User: The target is an Immunity protein 35 domain-containing protein from Hymenobacter, possibly just one domain: MDSLTRVETWLEAGKQIGKSAPVKENGNIVWWSVGVQKWQGIYKLYTDSFIESKPLDYDSDSEEIVEAADFETLSNLVSSKSPFKIEELAPLKGQKIFNPRF

The starting binder is a nanobody: QVQLQESGGGLVQPGGSLRLSCAASGSISKLAILGWYRQDPGKGRELVALILRDGSTNYAGSVKGRFTISRDNAKNTVYLEMSSLKPEDTAVYYCNALRGRFGRGPGEFWGQGTQVTVSS

Predicted structure:
Amino acid sequence: MDSLTRVETWLEAGKQIGKSAPVKENGNIVWWSVGVQKWQGIYKLYTDSFIESKPLDYDSDSEEIVEAADFETLSNLVSSKSPFKIEELAPLKGQKIFNPRF
Amino acid sequence: QVQLQESGGGLVQPGGSLRLSCAASGSISKLAILGWYRQDPGKGRELVALILRDGSTNYAGSVKGRFTISRDNAKNTVYLEMSSLKPEDTAVYYCNALRGRFGRGPGEFWGQGTQVTVSS
């Protein structure tokens, strides 16, 4: 089973998948988090990022939720809105989000 | 970046009430998720309640209708109002904060915990 088929299978089963990792950007460590779920027939993409060394209320922190009608559009959004590819996403280990609406 | 300190725990009789407070050393207004977890001796930490930046809340089924989470951004404080307490609510309660919804590493903050004991 290739990685794209596995990802699509997880989403069709209603699983919430994602990735969180540090990335070097312009001399800073930026923590990126990406989450994806298919909810009520629509793919939802969640992203956030923050610069590790900056205070919590710094304007460079970001949070965004975007929708896609199909898997190809979702895959392109993951790549354009984050440093990750959709193939890198997986069900989260030790997930701490207790049933928040994604 | 943010230090969390819980208070308000103690010994209480079944049916009683307690209010837990979690004081943060920095601004909580932009944190994505604030929450309370609890841990019984010999068990893992379990989620009790979450409050998101937009004010929406989520509760574990075992505490719905009895516990209320709230936040006061001006005081940088998170609260857990506990009522109708049962012996099974006995645990160490931990305050948790996430800078992003899928927090990992430096975006996750924990308090030291406060003991709640429900016993006759």
């Amino acid at each position: 089973m290739d990685s794209l088929t596995r990802v699509e299978t997880w989403l069709e089963a209603g699983k919430q998948i994602g990735k969180s990792a540090p990335v070097k950007e312009n001399g800073n460590i930026v923590w990126w988090s990406v989450g994806v779920q298919k909810w009520q027939g629509i793919y939802k993409l969640y992203t956030d990022s923050f610069i590790e060394s900056k205070p919590l209320d710094y304007d460079s922190d970001s949070e965004e939720i975007v929708e896609a009608a199909d898997f190809e559009t979702l895959s392109n959004l993951v790549s354009s809105k984050s440093p990750f590819k959709i193939e890198e996403l997986a069900p989260l280990k030790g997930q701490k989000i207790f049933n928040p609406r994604f | 970046q943010v230090q969390l300190q819980e208070s308000g725990g103690g010994l209480v009789q079944p049916g009683g009430s307690l209010r837990l407070s979690c004081a943060a050393s920095g601004s909580i207004s932009k944190l994505a998720i604030l929450g309370w977890y609890r841990q019984d001796p010999g068990k893992g930490r379990e989620l009790v309640a979450l409050i998101l930046r937009d004010g929406s809340t989520n509760y574990a089924g075992s505490v719905k209708g009895r516990f209320t989470i709230s936040r006061d951004n001006a005081k940088n404080t998170v609260y857990l109002e506990m009522s109708s307490l049962k012996p099974e609510d006995t645990a160490v309660y931990y305050c948790n904060a996430l800078r992003g919804r899928f927090g990992r590493g430096p975006g996750e903050f924990w308090g030291q915990g406060t003991q709640v004991t429900v016993s006759s």

Where does it sit?

Model: Against target strands bearing Trp31, Ser33, Tyr46, Asp48, Phe50 and Glu63, and loops bearing Leu56, Leu92 and Ile97. The binder's CDR3 supplies much of the contact. Numbering is sequential along each chain, not an antibody scheme. All structures and binding effects here are predicted, not measured.

User: What does D54R/R101M do?

Model: In CDR2, Asp54 has no steady contact. In CDR3, Arg101 touches target Tyr46, Asp48 and Arg101 and forms a salt bridge with Glu63. The calculation strongly favors the pair, making this the parent, the design later mutations build on. The pose shifts: Arg54 pairs with target Glu63 and touches Ile65, while Met101 lies against target Tyr46 and Ile97, its backbone hydrogen-bonding to Ser33 and Asp48. Together they may keep Glu63 paired while giving a nonpolar patch a better partner.

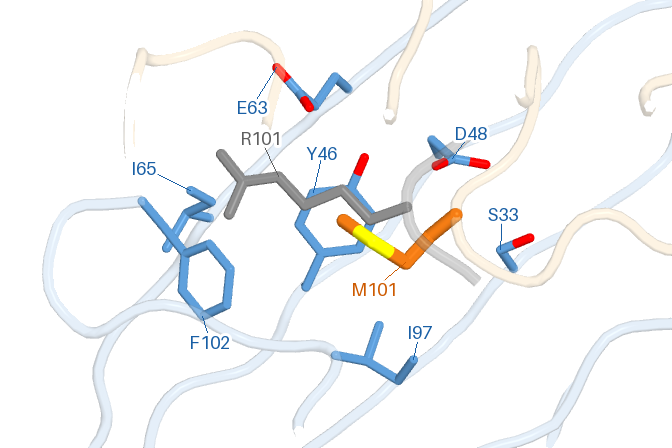
R101M near target Tyr46, Glu63 and Ile97, with the old side chain gray, the new orange and target residues blue. Throughout, dashed lines are the polar contacts of just the one model drawn; the text goes by what most predictions agree on, which may be fewer bonds.

User: And P106T/G107P, in CDR3?

Model: Pro106 rests on target Trp31 and Glu52; Gly107 grazes target Phe50. This trial is strongly disfavored. No reliable pose emerges, though moving the proline plausibly distorts the loop.

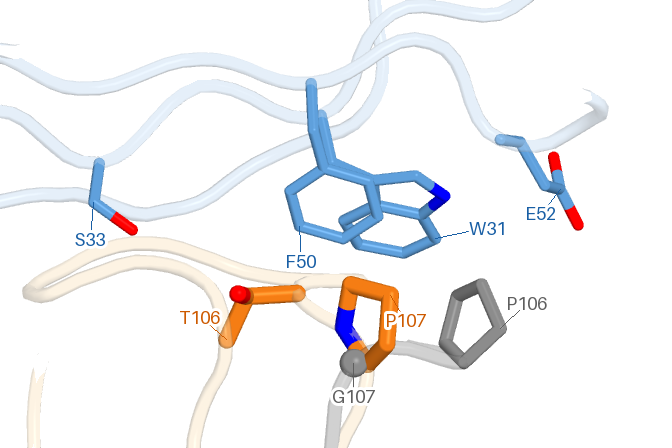
P106T/G107P overlaid on the parent's pose, near target Trp31, Phe50 and Glu52.

User: What about L52T/M101E?

Model: CDR2's Leu52 touches target Phe102, and Met101 lies on target Tyr46 and Ile97. The calculation heavily disfavors the change and cannot place the binder confidently. Glutamate may be unwelcome on a nonpolar patch beside target Asp48.

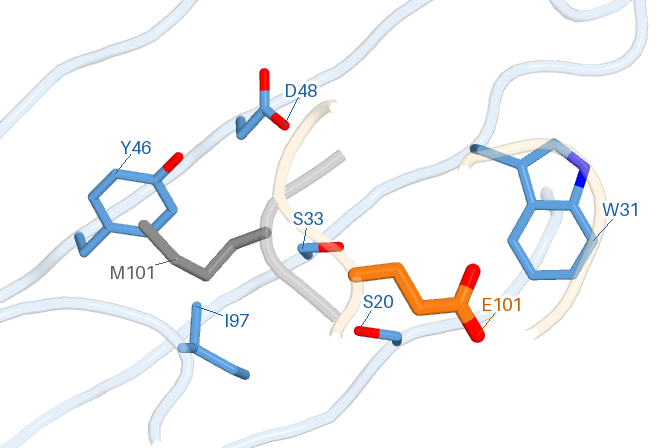
M101E with target Tyr46, Asp48 and Ile97.

User: How does L52R/N58D fare?

Model: Leu52 meets target Phe102, while Asn58, also in CDR2, brushes target Lys96. The pair is neither favored nor disfavored, so the parent stays. Arg52 reaches target Asn99 and Asp58 has no steady partner, suggesting a tolerant edge of the interface.

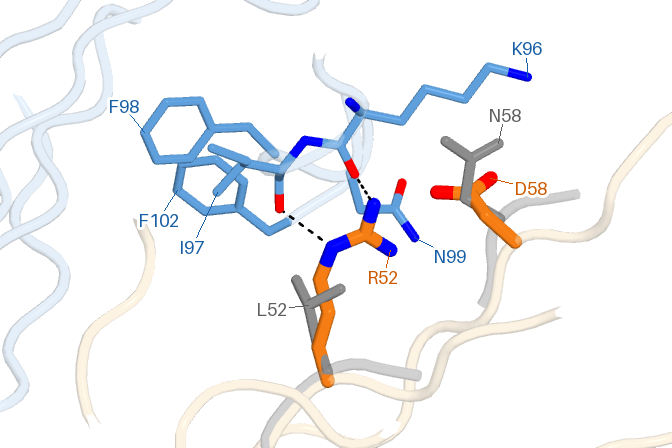
L52R/N58D with target Lys96, Asn99 and Phe102.

User: What happens with S27F/G107T?

Model: CDR1's Ser27 skims target Leu56 and Asp57, and Gly107 skims target Phe50. The result is disfavored. Phe27 meets target Asp57 and Thr107 meets target Trp31 and Phe50, but binder Pro106 loses target Glu52. A side chain at 107 may displace the loop.

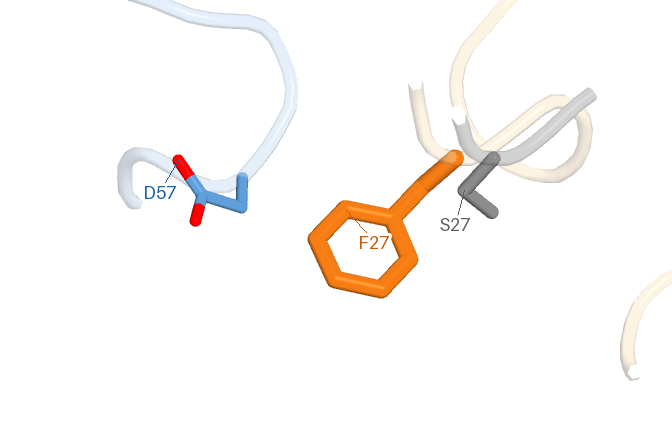
S27F beside target Asp57.

User: And S56G/F102I?

Model: CDR2's Ser56 lightly touches target Asn99 and Arg101; CDR3's Phe102 sits against target Ser33, Val34, Gly35, Leu92 and Ile97. This is disfavored by a wide margin. Gly56 still grazes target Asn99, while Ile102 trades target Val34, Gly35 and Ile97 for Gly18, Lys19 and Ser20. A branched side chain probably fits that strand less well than a flat ring, though the mutations are not separated.

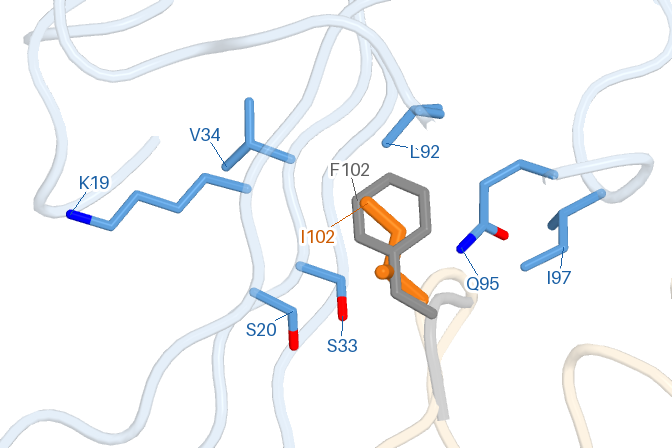
F102I with target Ser20, Val34 and Leu92.

User: What about S27F/G107Q?

Model: Ser27 has only glancing contact with target Leu56 and Asp57, as does Gly107 with target Phe50. The calculation disfavors the pair. Phe27 touches target Asp57, Gln107 reaches target Trp31 and Phe50, and binder Lys30 gains a salt bridge to target Asp59. Yet Pro106 again loses target Glu52. The loop may need glycine, or Phe27 may suit its acidic neighbor poorly.

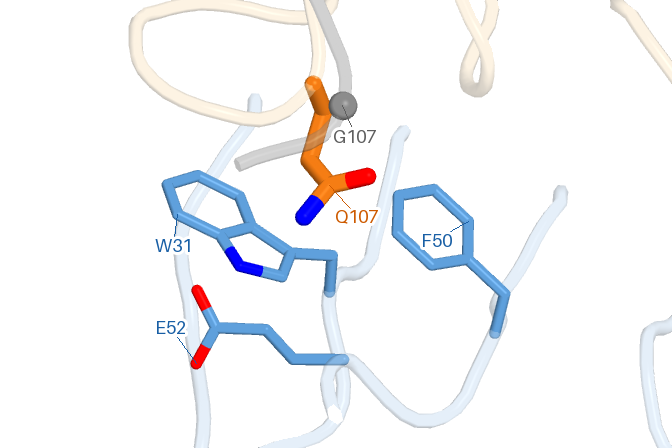
G107Q with target Trp31, Phe50 and Glu52.

User: What does R54S/M101K do?

Model: Arg54 engages target Glu63 and Ile65, and Met101 covers target Tyr46 and Ile97. Replacing them this way is strongly disfavored, with no dependable pose. Serine cannot keep the salt bridge, and lysine brings charge to a nonpolar patch; either could matter.

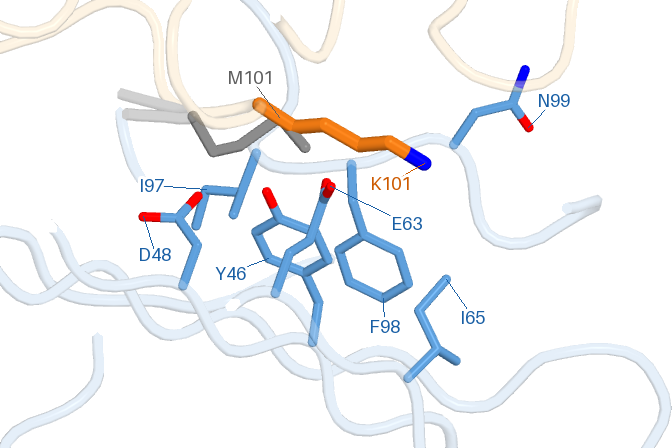
M101K with target Tyr46, Asp48 and Glu63.

User: And R54K/F102H?

Model: Arg54 pairs with target Glu63, and Phe102 lies between target Val34 and Leu92, among others. The parent is heavily favored over this variant, whose placement is uncertain. Lysine keeps the charge, so its shorter reach or histidine's polarity may be responsible.

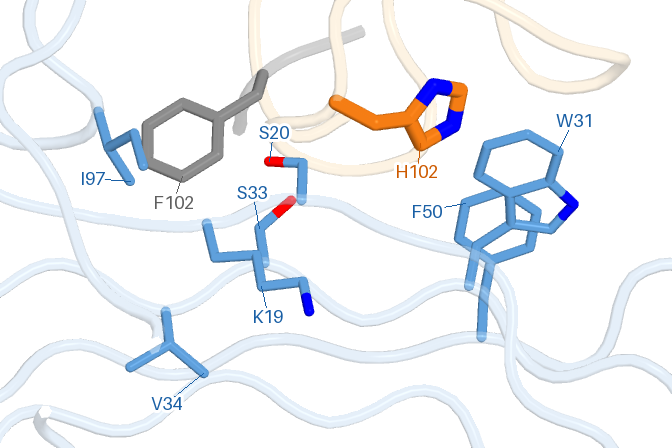
F102H with target Ser33, Val34 and Ile97.

User: How about S27K/G105N?

Model: Ser27 brushes target Leu56 and Asp57; CDR3's Gly105 brushes target Trp31. The trial comes out disfavored. Lys27 rests on target Asp57, Asn105 rests on target Trp31, and binder Phe102 gains target Tyr46 and Phe102. These added contacts do not explain the loss.

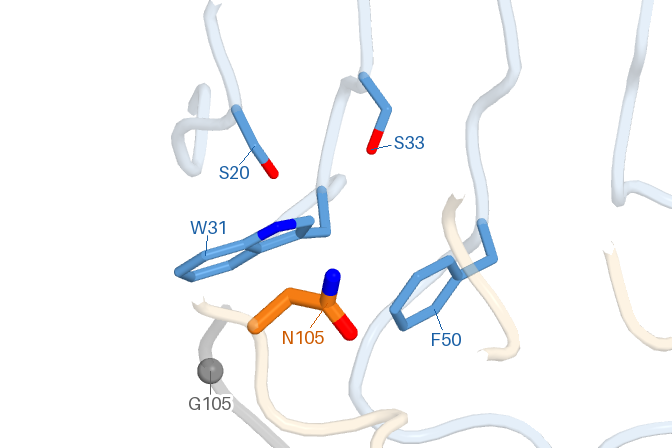
G105N with target Trp31 and Ser33.

User: What happens with F102A/G105P?

Model: Phe102 covers target Ser33 through Gly35, Leu92 and Ile97, while Gly105 just reaches target Trp31. The calculation strongly disfavors this and settles on no trustworthy pose. Losing the ring and stiffening the loop could both hurt.

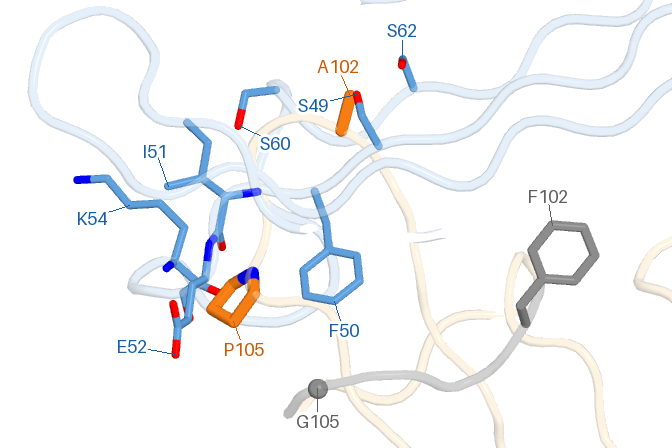
F102A/G105P overlaid on the parent's pose, with target Phe50, Ile51 and Glu52.

User: And A32K/G100N?

Model: CDR1's Ala32 grazes target Tyr46 and Asp48; CDR3's Gly100 grazes target Ser33, Asp48 and Phe50. The pair is favored and becomes the parent. Lys32 lies against target Asp48 and Glu63, and Asn100 against target Phe50. Binder Lys30 gains a salt bridge to target Asp59 and Pro106 gains target Phe50, though Arg53 loses packing against target Glu63. The larger residues probably fill spare room, with lysine suiting the acidic surroundings.

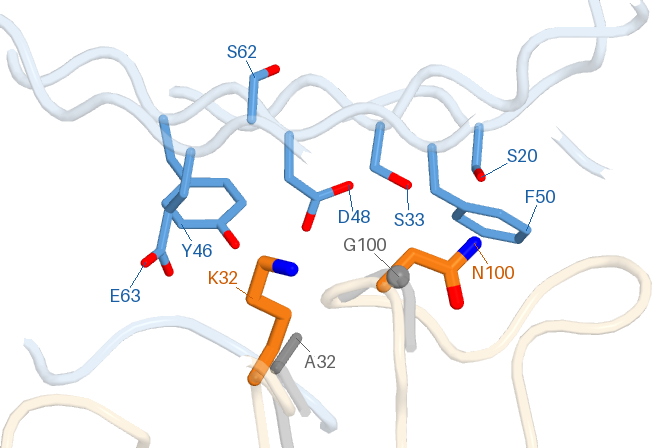
A32K/G100N with target Asp48, Phe50 and Glu63.

User: What does S27G/F102M do?

Model: Ser27 now makes a backbone hydrogen bond to target Asp57, and Phe102 touches target Ser20, Ser33, Val34 and Leu92. The calculation disfavors the change. Gly27 only skims target Leu56, while Met102 gains target Lys19 and Ile97 but loses Val34. The missing bond or the missing ring may account for it.

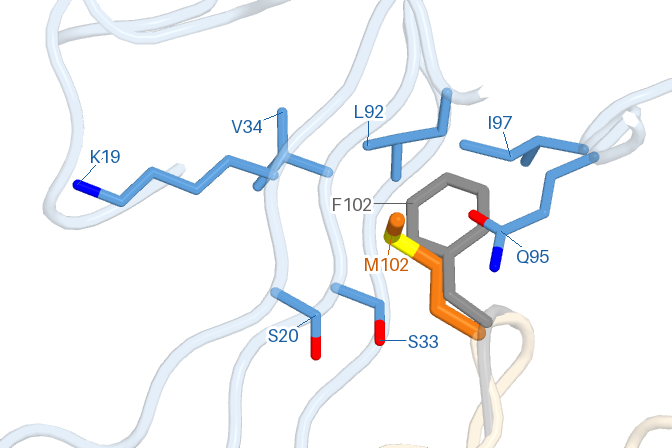
F102M with target Lys19, Val34 and Leu92.

User: How does R99N/G105R fare?

Model: CDR3's Arg99 lies on target Phe50 and Leu56, hydrogen-bonds to the backbone of Lys54 and Pro55, and pairs with Asp61. Gly105 brushes target Trp31. This trial is heavily disfavored and leaves the pose unresolved. Asparagine is probably too short for that network and lacks the charge, while Arg105 may crowd the loop.

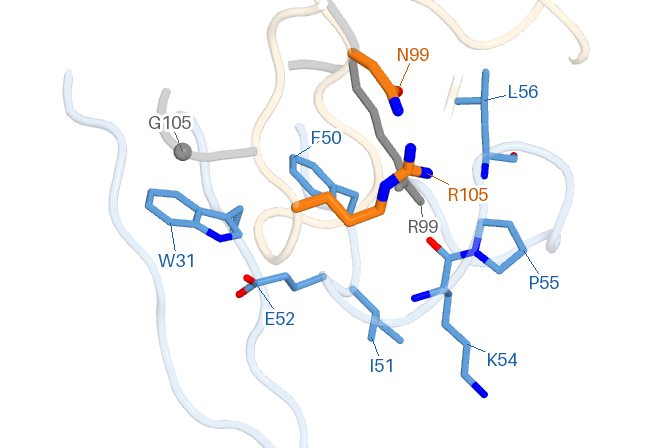
R99N/G105R overlaid on the parent's pose, with target Trp31, Phe50 and Leu56.

User: What about K32R/R53Y?

Model: Lys32 touches target Asp48 and Glu63, and CDR2's Arg53 forms a salt bridge with that glutamate. The variant is disfavored. Both new residues touch target Glu63, and Arg32 bonds to target Ser62's backbone, but binder Arg54 loses target Ile65 and binder Phe102 loses target Ser20. Giving up the salt bridge is a likely cost.

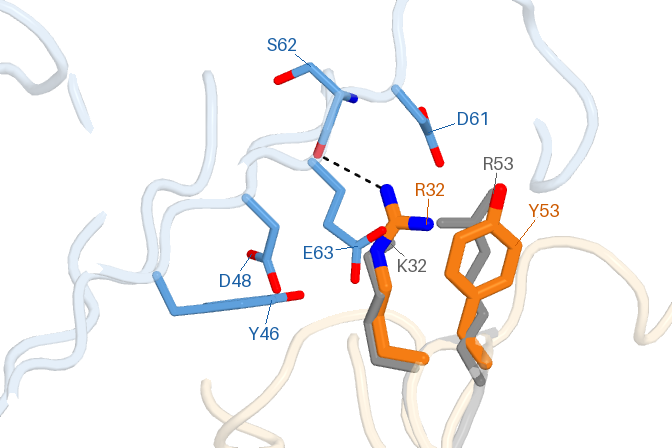
K32R/R53Y with target Asp48, Ser62 and Glu63.

User: And L52T/N58D?

Model: Leu52 now only grazes target Ile97 and Asn99, and Asn58 has no steady contact. The calculation shows no real preference, so the parent remains. Neither new residue holds a contact. This tolerance suggests that M101E was the main problem in L52T/M101E.

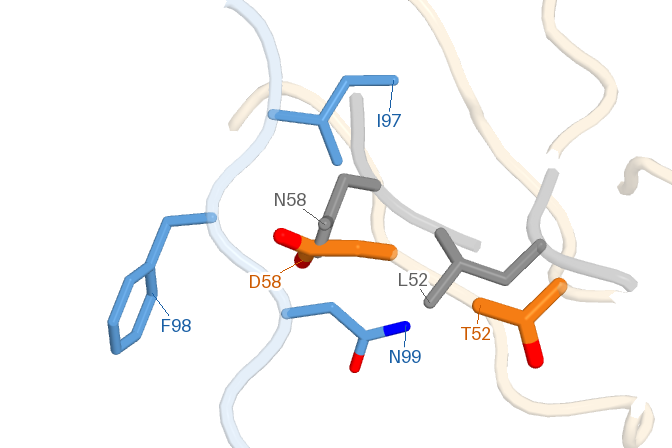
L52T/N58D with target Ile97, Phe98 and Asn99.

User: What happens with N58D/L98G?

Model: Neither Asn58 nor CDR3's Leu98 steadily touches the target. The calculation favors the pair, and it is carried forward. Asp58 brushes target Ile97, and Gly98 has no steady contact. Binder Asn100 gains target Ser33 and a hydrogen bond to Asp48, and framework Leu47 reaches target Ile97. Binder Phe102 and Arg104 lose target Ser20, and Pro106 loses target Phe50. Since earlier pairs containing N58D changed little, glycine may be letting CDR3 resettle, but no trial isolates it.

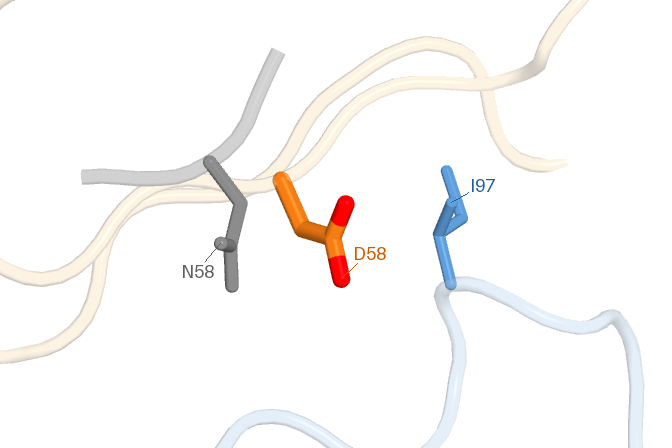
N58D beside target Ile97.

User: Which design is best overall?

Model: The one carrying A32K/D54R/N58D/L98G/G100N/R101M, which the calculation strongly favors over the start: QVQLQESGGGLVQPGGSLRLSCAASGSISKLKILGWYRQDPGKGRELVALILRRGSTDYAGSVKGRFTISRDNAKNTVYLEMSSLKPEDTAVYYCNAGRNMFGRGPGEFWGQGTQVTVSS

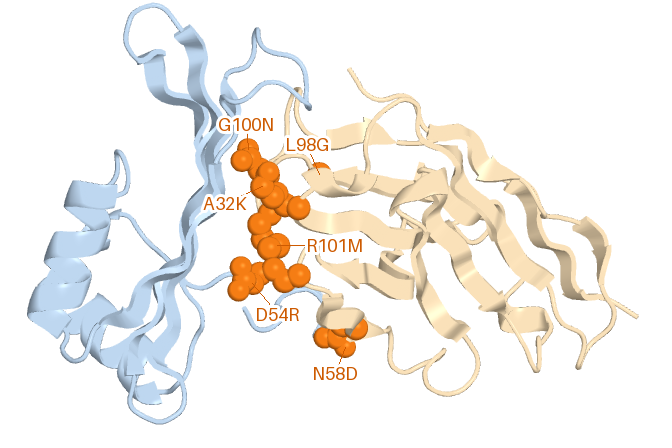
The final complex, with the target pale blue, the binder pale orange and side chains that differ from the start as orange spheres.

User: What does this target want from a binder?

Model: The predictions favor a close-fitting CDR3: arginine at 99 for target Asp61 and the nearby loop, asparagine at 100 for target Asp48, nonpolar methionine at 101 on target Tyr46, phenylalanine at 102 against target Val34 and Leu92, and proline at 106 on target Trp31. They also favor positive side chains at binder 32, 53 and 54, around target Glu63. Binder 52 and 58 appear tolerant.

They disfavor variants that put charge at binder 101, replace Phe102, remove Arg53 or Arg99, or add side chains at Gly105 and Gly107. Because the mutations come in pairs, each single-position preference remains an inference.